# Minibinder mutations against a Symbiodiniaceae protein-tyrosine-phosphatase

The target is a protein-tyrosine-phosphatase from Symbiodiniaceae.

Target sequence: MGSFPSHLPASNQLSPDEEKNYLSKVYSQLRQADWQHRPAPQPALLCDWGLYVGGLNEASDAALMQDLDIRAIVNTASSMCIYTPRGAVPPSEMRLLHIDADDSDYPLLEKHFEAFEHFVSEAKANGWKTLVHCQAGMNRSTGLCVAYLIHSEHLRLMEAIHLVVERRGLVLTNPSFVKQLVRLAHKEHLLD

Starting binder: ERVIFKEKSEKGIILIISINKFDLVVVRIYDPRRDIKGLPVFIGLYSKEKEEQVIKFYKRLINQ

Structure prediction before any mutation:
């Protein structure tokens, strides 16, 4: 009785070496960001129809939210959040999604991407400019936004990474989220 | 999706809390005074272990 079940159907998984190679490519691009300064303008526009990513500083700036005509907000910071983000319309007319996610080894995409994608796609269909934010606008918000760029806007992994670094700067310092994005892009056939 | 709590406030605000297929607690708040195309004005997703805390917090919130 010597063999283990090596006869199982091949899974749609990256080999460990392939995954390591793509992680290395992503980190090479991520390291090009200026760690001290974010590019202008902020919040970062990721889709021409009005998908923005930022941090709490941008989300709490009522004049900025109004100037951008933000009508939908996704808050990806952990904790029970009771604040009403400000934007172009009175808070009573704004749609809010709160994703209580940890910035840790956390299954961000498995748990939350379906609801996130549905909410953002509804905003796109209605012409509602949307801000996606967490505390720093670095990991949880950018992780979900990059997943949206790959899945819903059909960008290849490195195209999505290049865009978010170009527009937001230092992002995706959480290695668990980078791995989840590589695996998503593989599943979507958008690694290359 | 399985509804686990439902309440309507005196002001007509509707709170629905459910468990989704990913075992997350999902909060939906509807405010008929803010007709946003029949969509909820607030959606919140929380881990299952926060269920009691979430029900208590949002029940209080809609009744303020």
């Amino acid at each position: 009785m010597g063999s283990f079940p090596s006869h199982l159907p091949a899974s749609n998984q990256l080999s460990p070496d392939e995954e390591k190679n793509y992680l290395s490519k992503v980190y090479s691009q991520l390291r090009q960001a200026d760690w001290q300064h974010r590019p202008a303008p902020q919040p970062a526009l990721l889709c021409d129809w009005g998908l923005y990513v930022g941090g709490l500083n941008e989300a709490s700036d009522a004049a900025l939210m109004q100037d951008l005509d933000i009508r939908a907000i996704v808050n990806t910071a952990s904790s029970m959040c009771i604040y009403t983000p400000r934007g172009a319309v009175p808070p009573s007319e704004m749609r809010l999604l709160h994703i209580d996610a940890d910035d840790s080894d956390y299954p961000l995409l498995e748990k939350h991407f379906e609801a996130f994608e549905h909410f953002v796609s509804e905003a796109k269909a209605n012409g509602w400019k949307t801000l996606v934010h967490c505390q720093a606008g670095m990991n949880r918000s950018t992780g979900l936004c990059v997943a949206y760029l790959i899945h819903s806007e059909h960008l290849r992994l490195m195209e999505a990474i290049h865009l978010v670094v170009e527009r937001r700067g230092l992002v995706l310092t959480n290695p668990s989220f980078v791995k989840q994005l590589v695996r998503l892009a593989h599943k979507e056939h958008l690694l290359d | 999706e399985r509804v686990i709590f439902k309440e309507k406030s005196e002001k007509g605000i509707i709170l629905i809390i459910s468990i989704n297929k990913f075992d997350l607690v999902v909060v939906r708040i509807y405010d008929p005074r803010r007709d946003i195309k029949g969509l909820p004005v607030f959606i919140g997703l929380y881990s299952k272990e926060k269920e009691e805390q979430v029900i208590k917090f949002y029940k209080r919130l809609i009744n303020q």

All structures here, and all calls on whether binding rises, falls or holds, are computed rather than measured.

## Trial 1: Phe22→Trp/Phe57→Lys

The binder's loop residue Phe22 rests against target Glu114 and makes a backbone hydrogen bond to Lys111. Its helix residue Phe57 sits on target Met80.

Predicted status of this pair: affinity far below the starting baseline. No reliable complex emerges. Tryptophan may be too bulky, or lysine a poor partner for the greasy methionine.

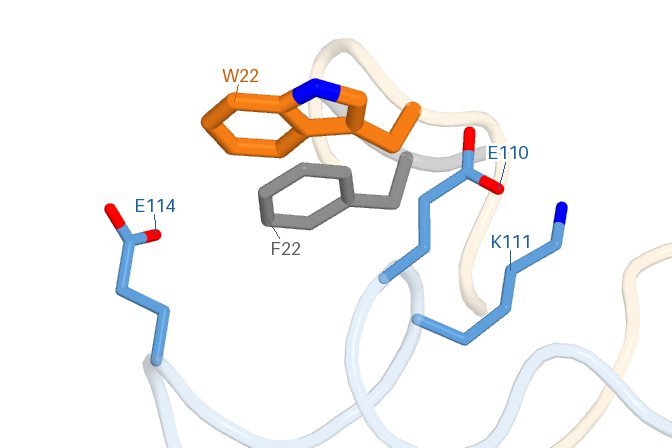
Phe22→Trp overlaid on the baseline pose near target Glu110, Lys111 and Glu114, with the old side chain gray, the new one orange and target residues blue. Throughout, dashed lines are the polar contacts of just the one model drawn; the text follows the consensus of the predictions, so the two can differ.

## Trial 2: Leu45→Val/Tyr58→Phe

Leu45, on the binder's fourth strand, forms backbone hydrogen bonds with target His98 and Asp100 and touches Ala115. Binder Tyr58 leans on target Met80.

Checked in silico, this looks like a downgrade. Val45 keeps the backbone bonds but touches target His112 instead of Ala115, and Phe58 has no stable contact. Binder Phe22 also loses its bond to target Lys111, and binder Leu24 leaves His112. Valine may be too short here.

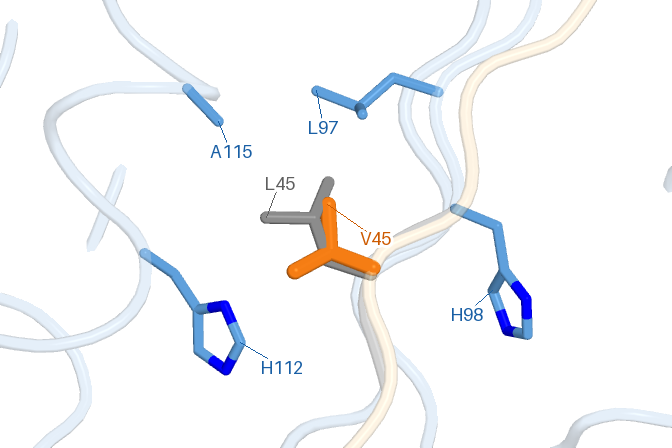
Leu45→Val with target Leu97, His98, His112 and Ala115.

## Trial 3: Lys37→Asn/Tyr58→His

Binder Lys37 hydrogen-bonds to target Asn126 and lies against Trp128, while Tyr58 contacts target Met80.

The pair appears to impair predicted binding severely, leaving no trustworthy pose. Asparagine lacks lysine's reach and histidine is more polar than tyrosine, so either could be responsible.

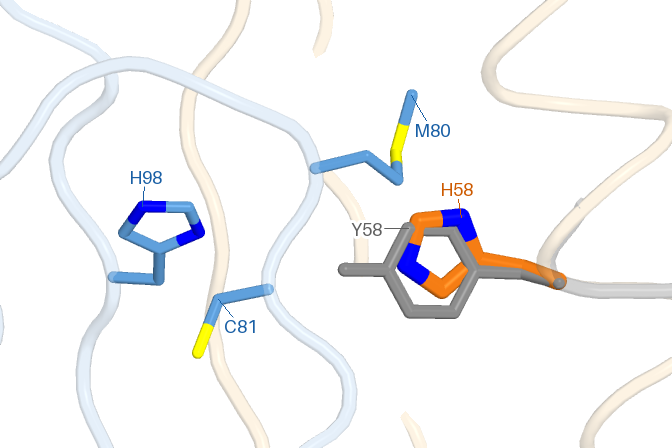
Tyr58→His overlaid on the baseline pose near target Met80, Cys81 and His98.

## Trial 4: Lys21→Glu/Arg34→Trp/Pro40→Arg

Binder Lys21 forms a salt bridge with target Glu114. Arg34 hydrogen-bonds to the backbone of target Pro91 and Ser92, and Pro40's backbone accepts a bond from target Arg95.

If these mutations were made, binding would probably be badly compromised. The model cannot place the binder confidently. Charge repulsion is plausible, since Glu21 would face the target's Glu114 and Arg40 its Arg95.

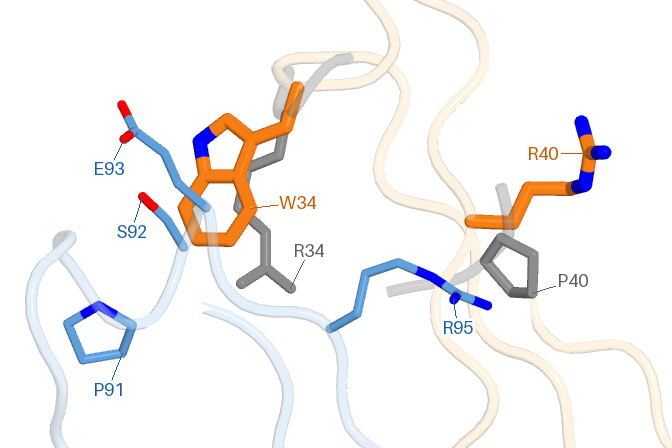
Arg34→Trp and Pro40→Arg overlaid on the baseline pose near target Pro91, Ser92, Glu93 and Arg95.

## Trial 5: Lys21→Glu/Lys50→Pro

Both binder lysines make salt bridges, Lys21 to target Glu114 and Lys50 to target Asp100.

Predicted status: affinity sharply diminished versus the baseline. There is no dependable pose. Losing both bridges is a likely cause, and proline may also distort the binder's helix.

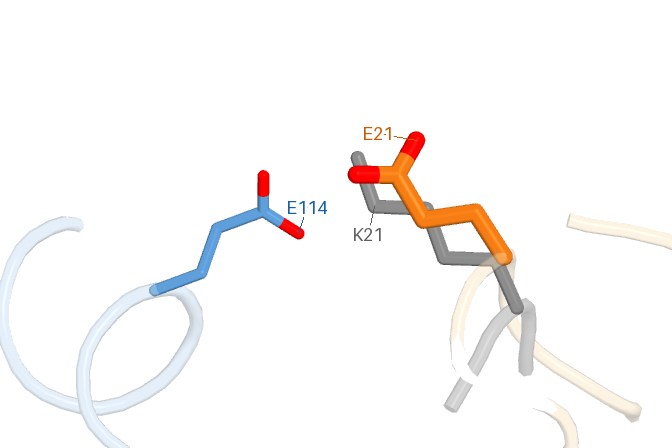
Lys21→Glu overlaid on the baseline pose near target Glu114.

## Trial 6: Ile43→Val/Tyr46→Leu

Binder Ile43 pairs its backbone with target Leu96 and His98, and its side chain meets Leu97. Binder Tyr46 contacts target Met80, His98 and Asp100, with a hydrogen bond to His98.

Run in silico, this looks like a major downgrade, with no convincing complex. Both replacements stay hydrophobic but are smaller, suggesting that this strand needs side-chain volume as well as backbone pairing.

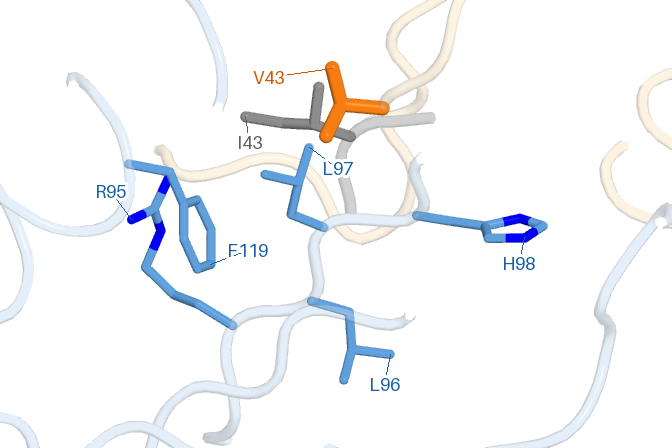
Ile43→Val overlaid on the baseline pose near target Leu96, Leu97, His98 and Phe119.

## Trial 7: Arg34→Val/Leu45→Ile

Binder Arg34 bonds to the target backbone at Pro91 and Ser92. Leu45 pairs with target His98 and Asp100 and touches Ala115.

These mutations appear to improve predicted binding, and both enter the baseline. Val34 loses the hydrogen bonds but still touches target Ser92. Ile45 keeps the pairing and now meets target Leu97 and His112. Elsewhere, binder Leu24 loses target His112, and binder Tyr46 its bond to target His98. Isoleucine may help by combining leucine's size with a strand-favoring branch, though Val34 could contribute too.

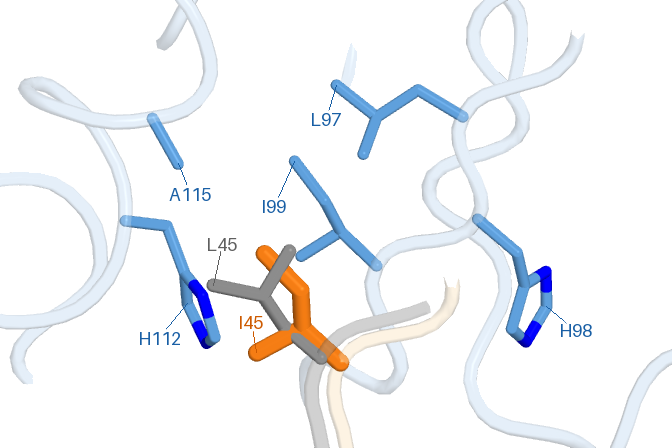
Leu45→Ile with target Leu97, His98, Ile99, His112 and Ala115.

## Trial 8: Phe42→Gln/Tyr46→Ala/Phe57→Tyr

In the new baseline, binder Phe42 covers target Tyr83, Leu96 and His98. Tyr46 touches target Met80 and Asp100, and Phe57 lies over target Met80, Cys81 and Ile82.

With these changes, binding would probably be much weaker. No credible pose remains. Removing two aromatic rings and adding a hydroxyl to the third likely spoils the nonpolar packing.

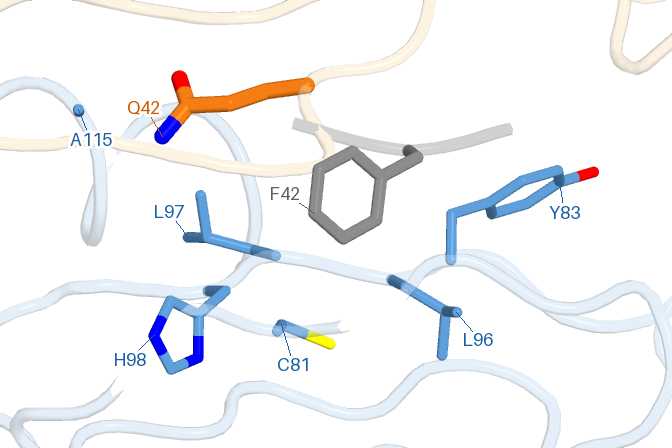
Phe42→Gln overlaid on the baseline pose near target Cys81, Tyr83, Leu96 and His98.

## Trial 9: Phe22→Tyr/Arg33→Ser/Val54→Ala

Binder Phe22 now rests on target Lys111. Arg33 has no lasting contact, and Val54 only grazes target Met80.

Predicted status: affinity about level with the baseline, which stays unchanged. Tyr22 touches and hydrogen-bonds to target Glu114, Ala54 settles against target Met80, and Ser33 remains uninvolved. The new contacts bring no clear net gain.

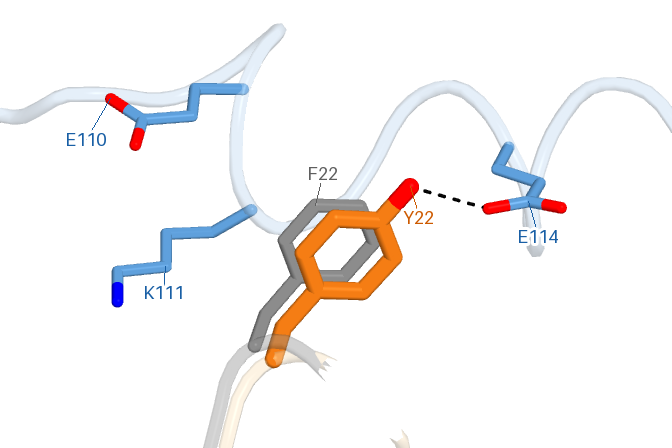
Phe22→Tyr with target Glu110, Lys111 and Glu114.

## Trial 10: Phe22→Gln/Phe57→Met

Binder Phe22 contacts target Lys111, and Phe57 spans target Met80, Cys81 and Ile82.

Checked in silico, the pair looks like a wash and is not kept. Gln22 hydrogen-bonds to target Glu114 and touches Lys111, also bonding to it through the backbone. Met57 retains only target Met80, while binder Ile43 picks up target Phe119. Neither position seems to require a ring, at least in this combination.

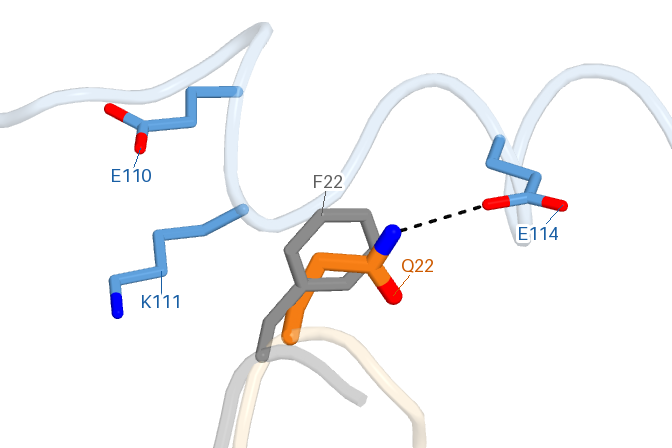
Phe22→Gln with target Glu110, Lys111 and Glu114.

## Trial 11: Phe22→Tyr/Ile36→Val/Gln53→Arg

Binder Phe22 sits on target Lys111, Ile36 on target Arg95 and Trp128, and Gln53 on target Met80.

The trio appears to strengthen predicted binding and becomes the baseline. Tyr22 again bonds to target Glu114, Val36 keeps only target Arg95, and Arg53 has no stable partner. The hydroxyl-to-carboxylate bond may help, but it also formed in trial 9 without a gain, so the contacts don't fully explain this result.

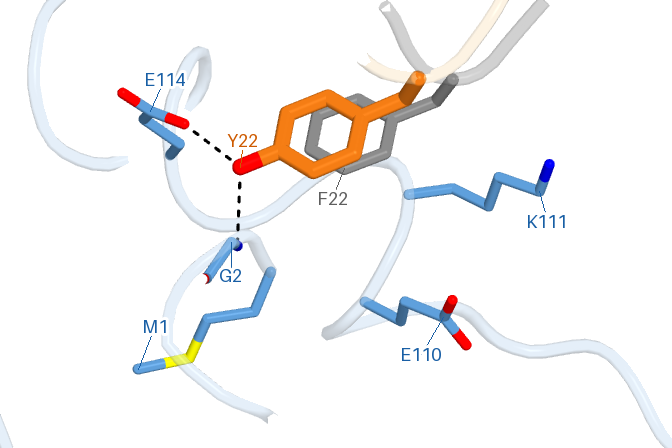
Phe22→Tyr with target Met1, Gly2, Glu110, Lys111 and Glu114.

## Trial 12: Asp35→Ser/Ile45→Ala

Binder Asp35 has no regular target contact. Ile45 rests on target Leu97 and pairs with His98 and Asp100.

If this pair were introduced, binding would probably suffer greatly. The model finds no reliable complex. Alanine likely leaves a gap, consistent with the valine result, although Asp35 could matter for the binder's loop shape.

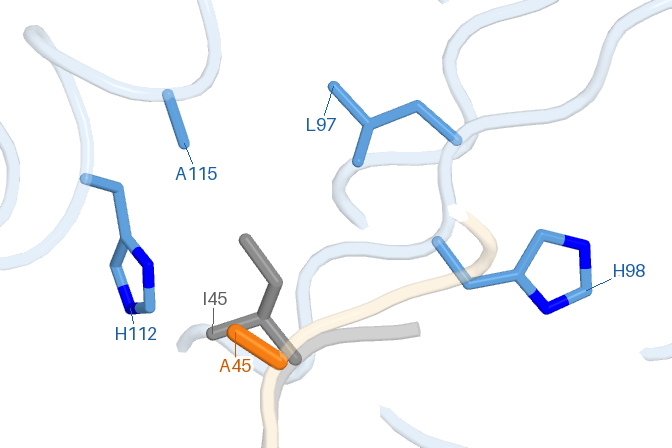
Ile45→Ala overlaid on the baseline pose near target Leu97, His98, His112 and Ala115.

## Trial 13: Tyr22→Ser/Ile43→Gln

Binder Tyr22 bonds to target Glu114. Ile43 pairs with target Leu96 and His98 and contacts Leu97.

Predicted status: affinity far below the baseline. Ser22 merely brushes target Glu110 and Lys111, while Gln43 keeps isoleucine's contacts. Serine seems too short to reach target Glu114, and a polar amide against Leu97 may be costly even with the pairing intact.

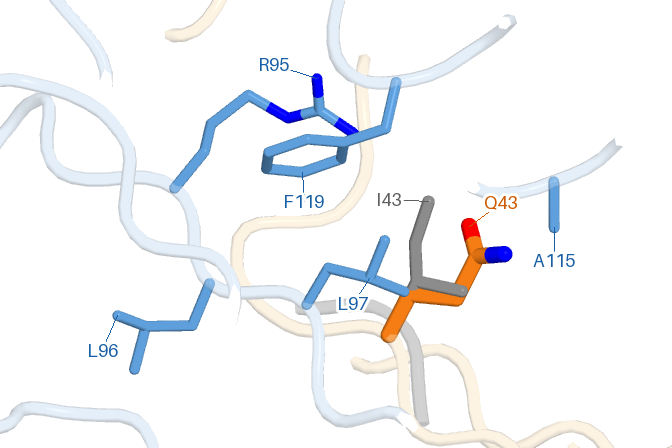
Ile43→Gln with target Arg95, Leu96, Leu97, Ala115 and Phe119.

## Trial 14: Lys21→Arg/Gly44→Gln/Lys50→Glu

Binder Lys21 and Lys50 form salt bridges with target Glu114 and Asp100 respectively. Gly44 makes slight contact with target His98.

In silico, this looks like a steep downgrade, with no well-defined pose. Arg21 preserves the charge, so likelier culprits are Glu50 repelling target Asp100 or Gln44 crowding the paired strands.

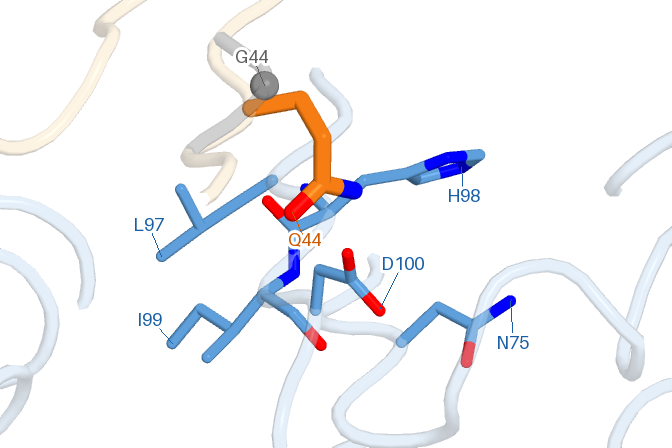
Gly44→Gln overlaid on the baseline pose near target Asn75, His98, Ile99 and Asp100.

## Trial 15: Tyr22→Asn/Asp31→Lys

Binder Tyr22 touches and bonds to target Glu114, while Asp31 has no consistent target partner.

The pair appears to weaken predicted binding drastically, and no reliable pose is found. Asparagine, like serine, may fall short where tyrosine and glutamine reach. The charge reversal at 31 could also unsettle the binder's loop.

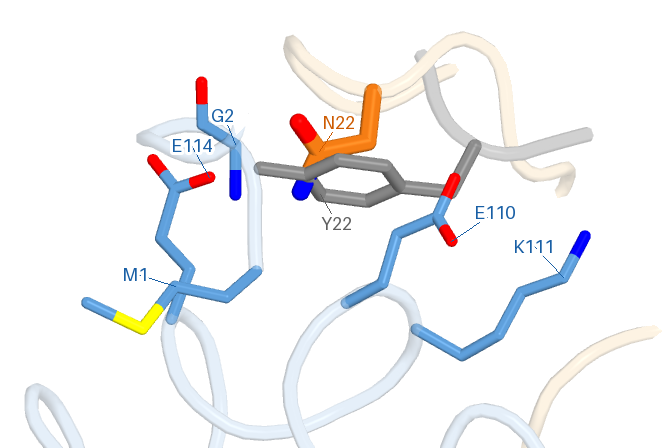
Tyr22→Asn overlaid on the baseline pose near target Glu110, Lys111 and Glu114.

## Trial 16: Val41→Asn/Tyr58→Phe

Binder Val41 makes a backbone hydrogen bond with target Leu96. Tyr58 no longer has a steady target contact.

With these mutations, binding would probably be improved, and both are kept. Asn41 preserves the backbone bond, Phe58 stays off the target, and binder Val36 gains target Trp128. These contacts explain little. Phe58's presence here does suggest that Val45 was the problem in trial 2.

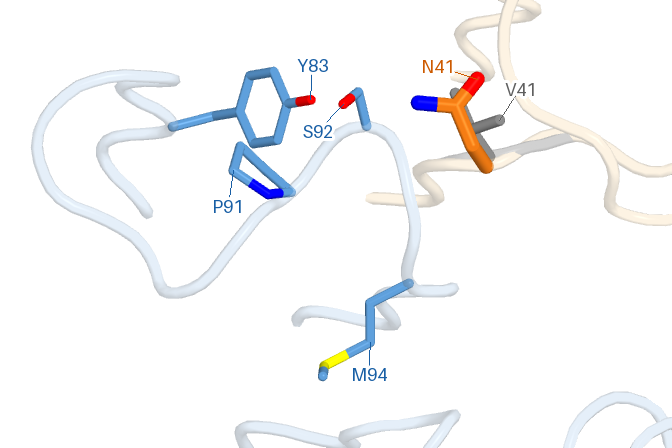
Val41→Asn with target Tyr83, Pro91, Ser92 and Met94.

## What the predictions favor

The best design comes from trial 16 and carries Phe22→Tyr/Arg34→Val/Ile36→Val/Val41→Asn/Leu45→Ile/Gln53→Arg/Tyr58→Phe. It is predicted to bind far better than the start, with a confidently modelled interface.

Final binder: ERVIFKEKSEKGIILIISINKYDLVVVRIYDPRVDVKGLPNFIGIYSKEKEERVIKFFKRLINQ

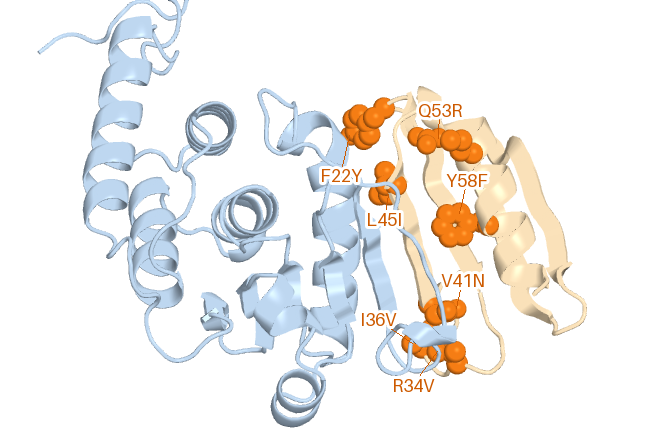
The final complex, with the target pale blue, the binder pale orange and side chains that differ from the start as orange spheres.

Every trial changes several residues, so these preferences are inferences. The predictions favor a binder strand whose positions 41, 43 and 45 pair with the target backbone at Leu96, His98 and Asp100, with isoleucines at 43 and 45 against target Leu97. They also favor binder Phe42 over target Leu96 and His98, Tyr46 by target Met80 and Asp100, and phenylalanine or methionine at 57 on target Met80.

Around that core, the favored binder keeps Lys21 and Lys50 opposite target Glu114 and Asp100, and a long hydrogen-bond donor at 22, tyrosine or glutamine, reaching Glu114. Its Val36, Lys37 and Leu39 gather around target Trp128, with Lys37 bonding to target Asn126.

On the binder, the predictions argue against acids at 21 or 50, smaller side chains at 43, 45 or 46, polar ones at 42, 43 or 57, short ones at 22, and added bulk at Gly44.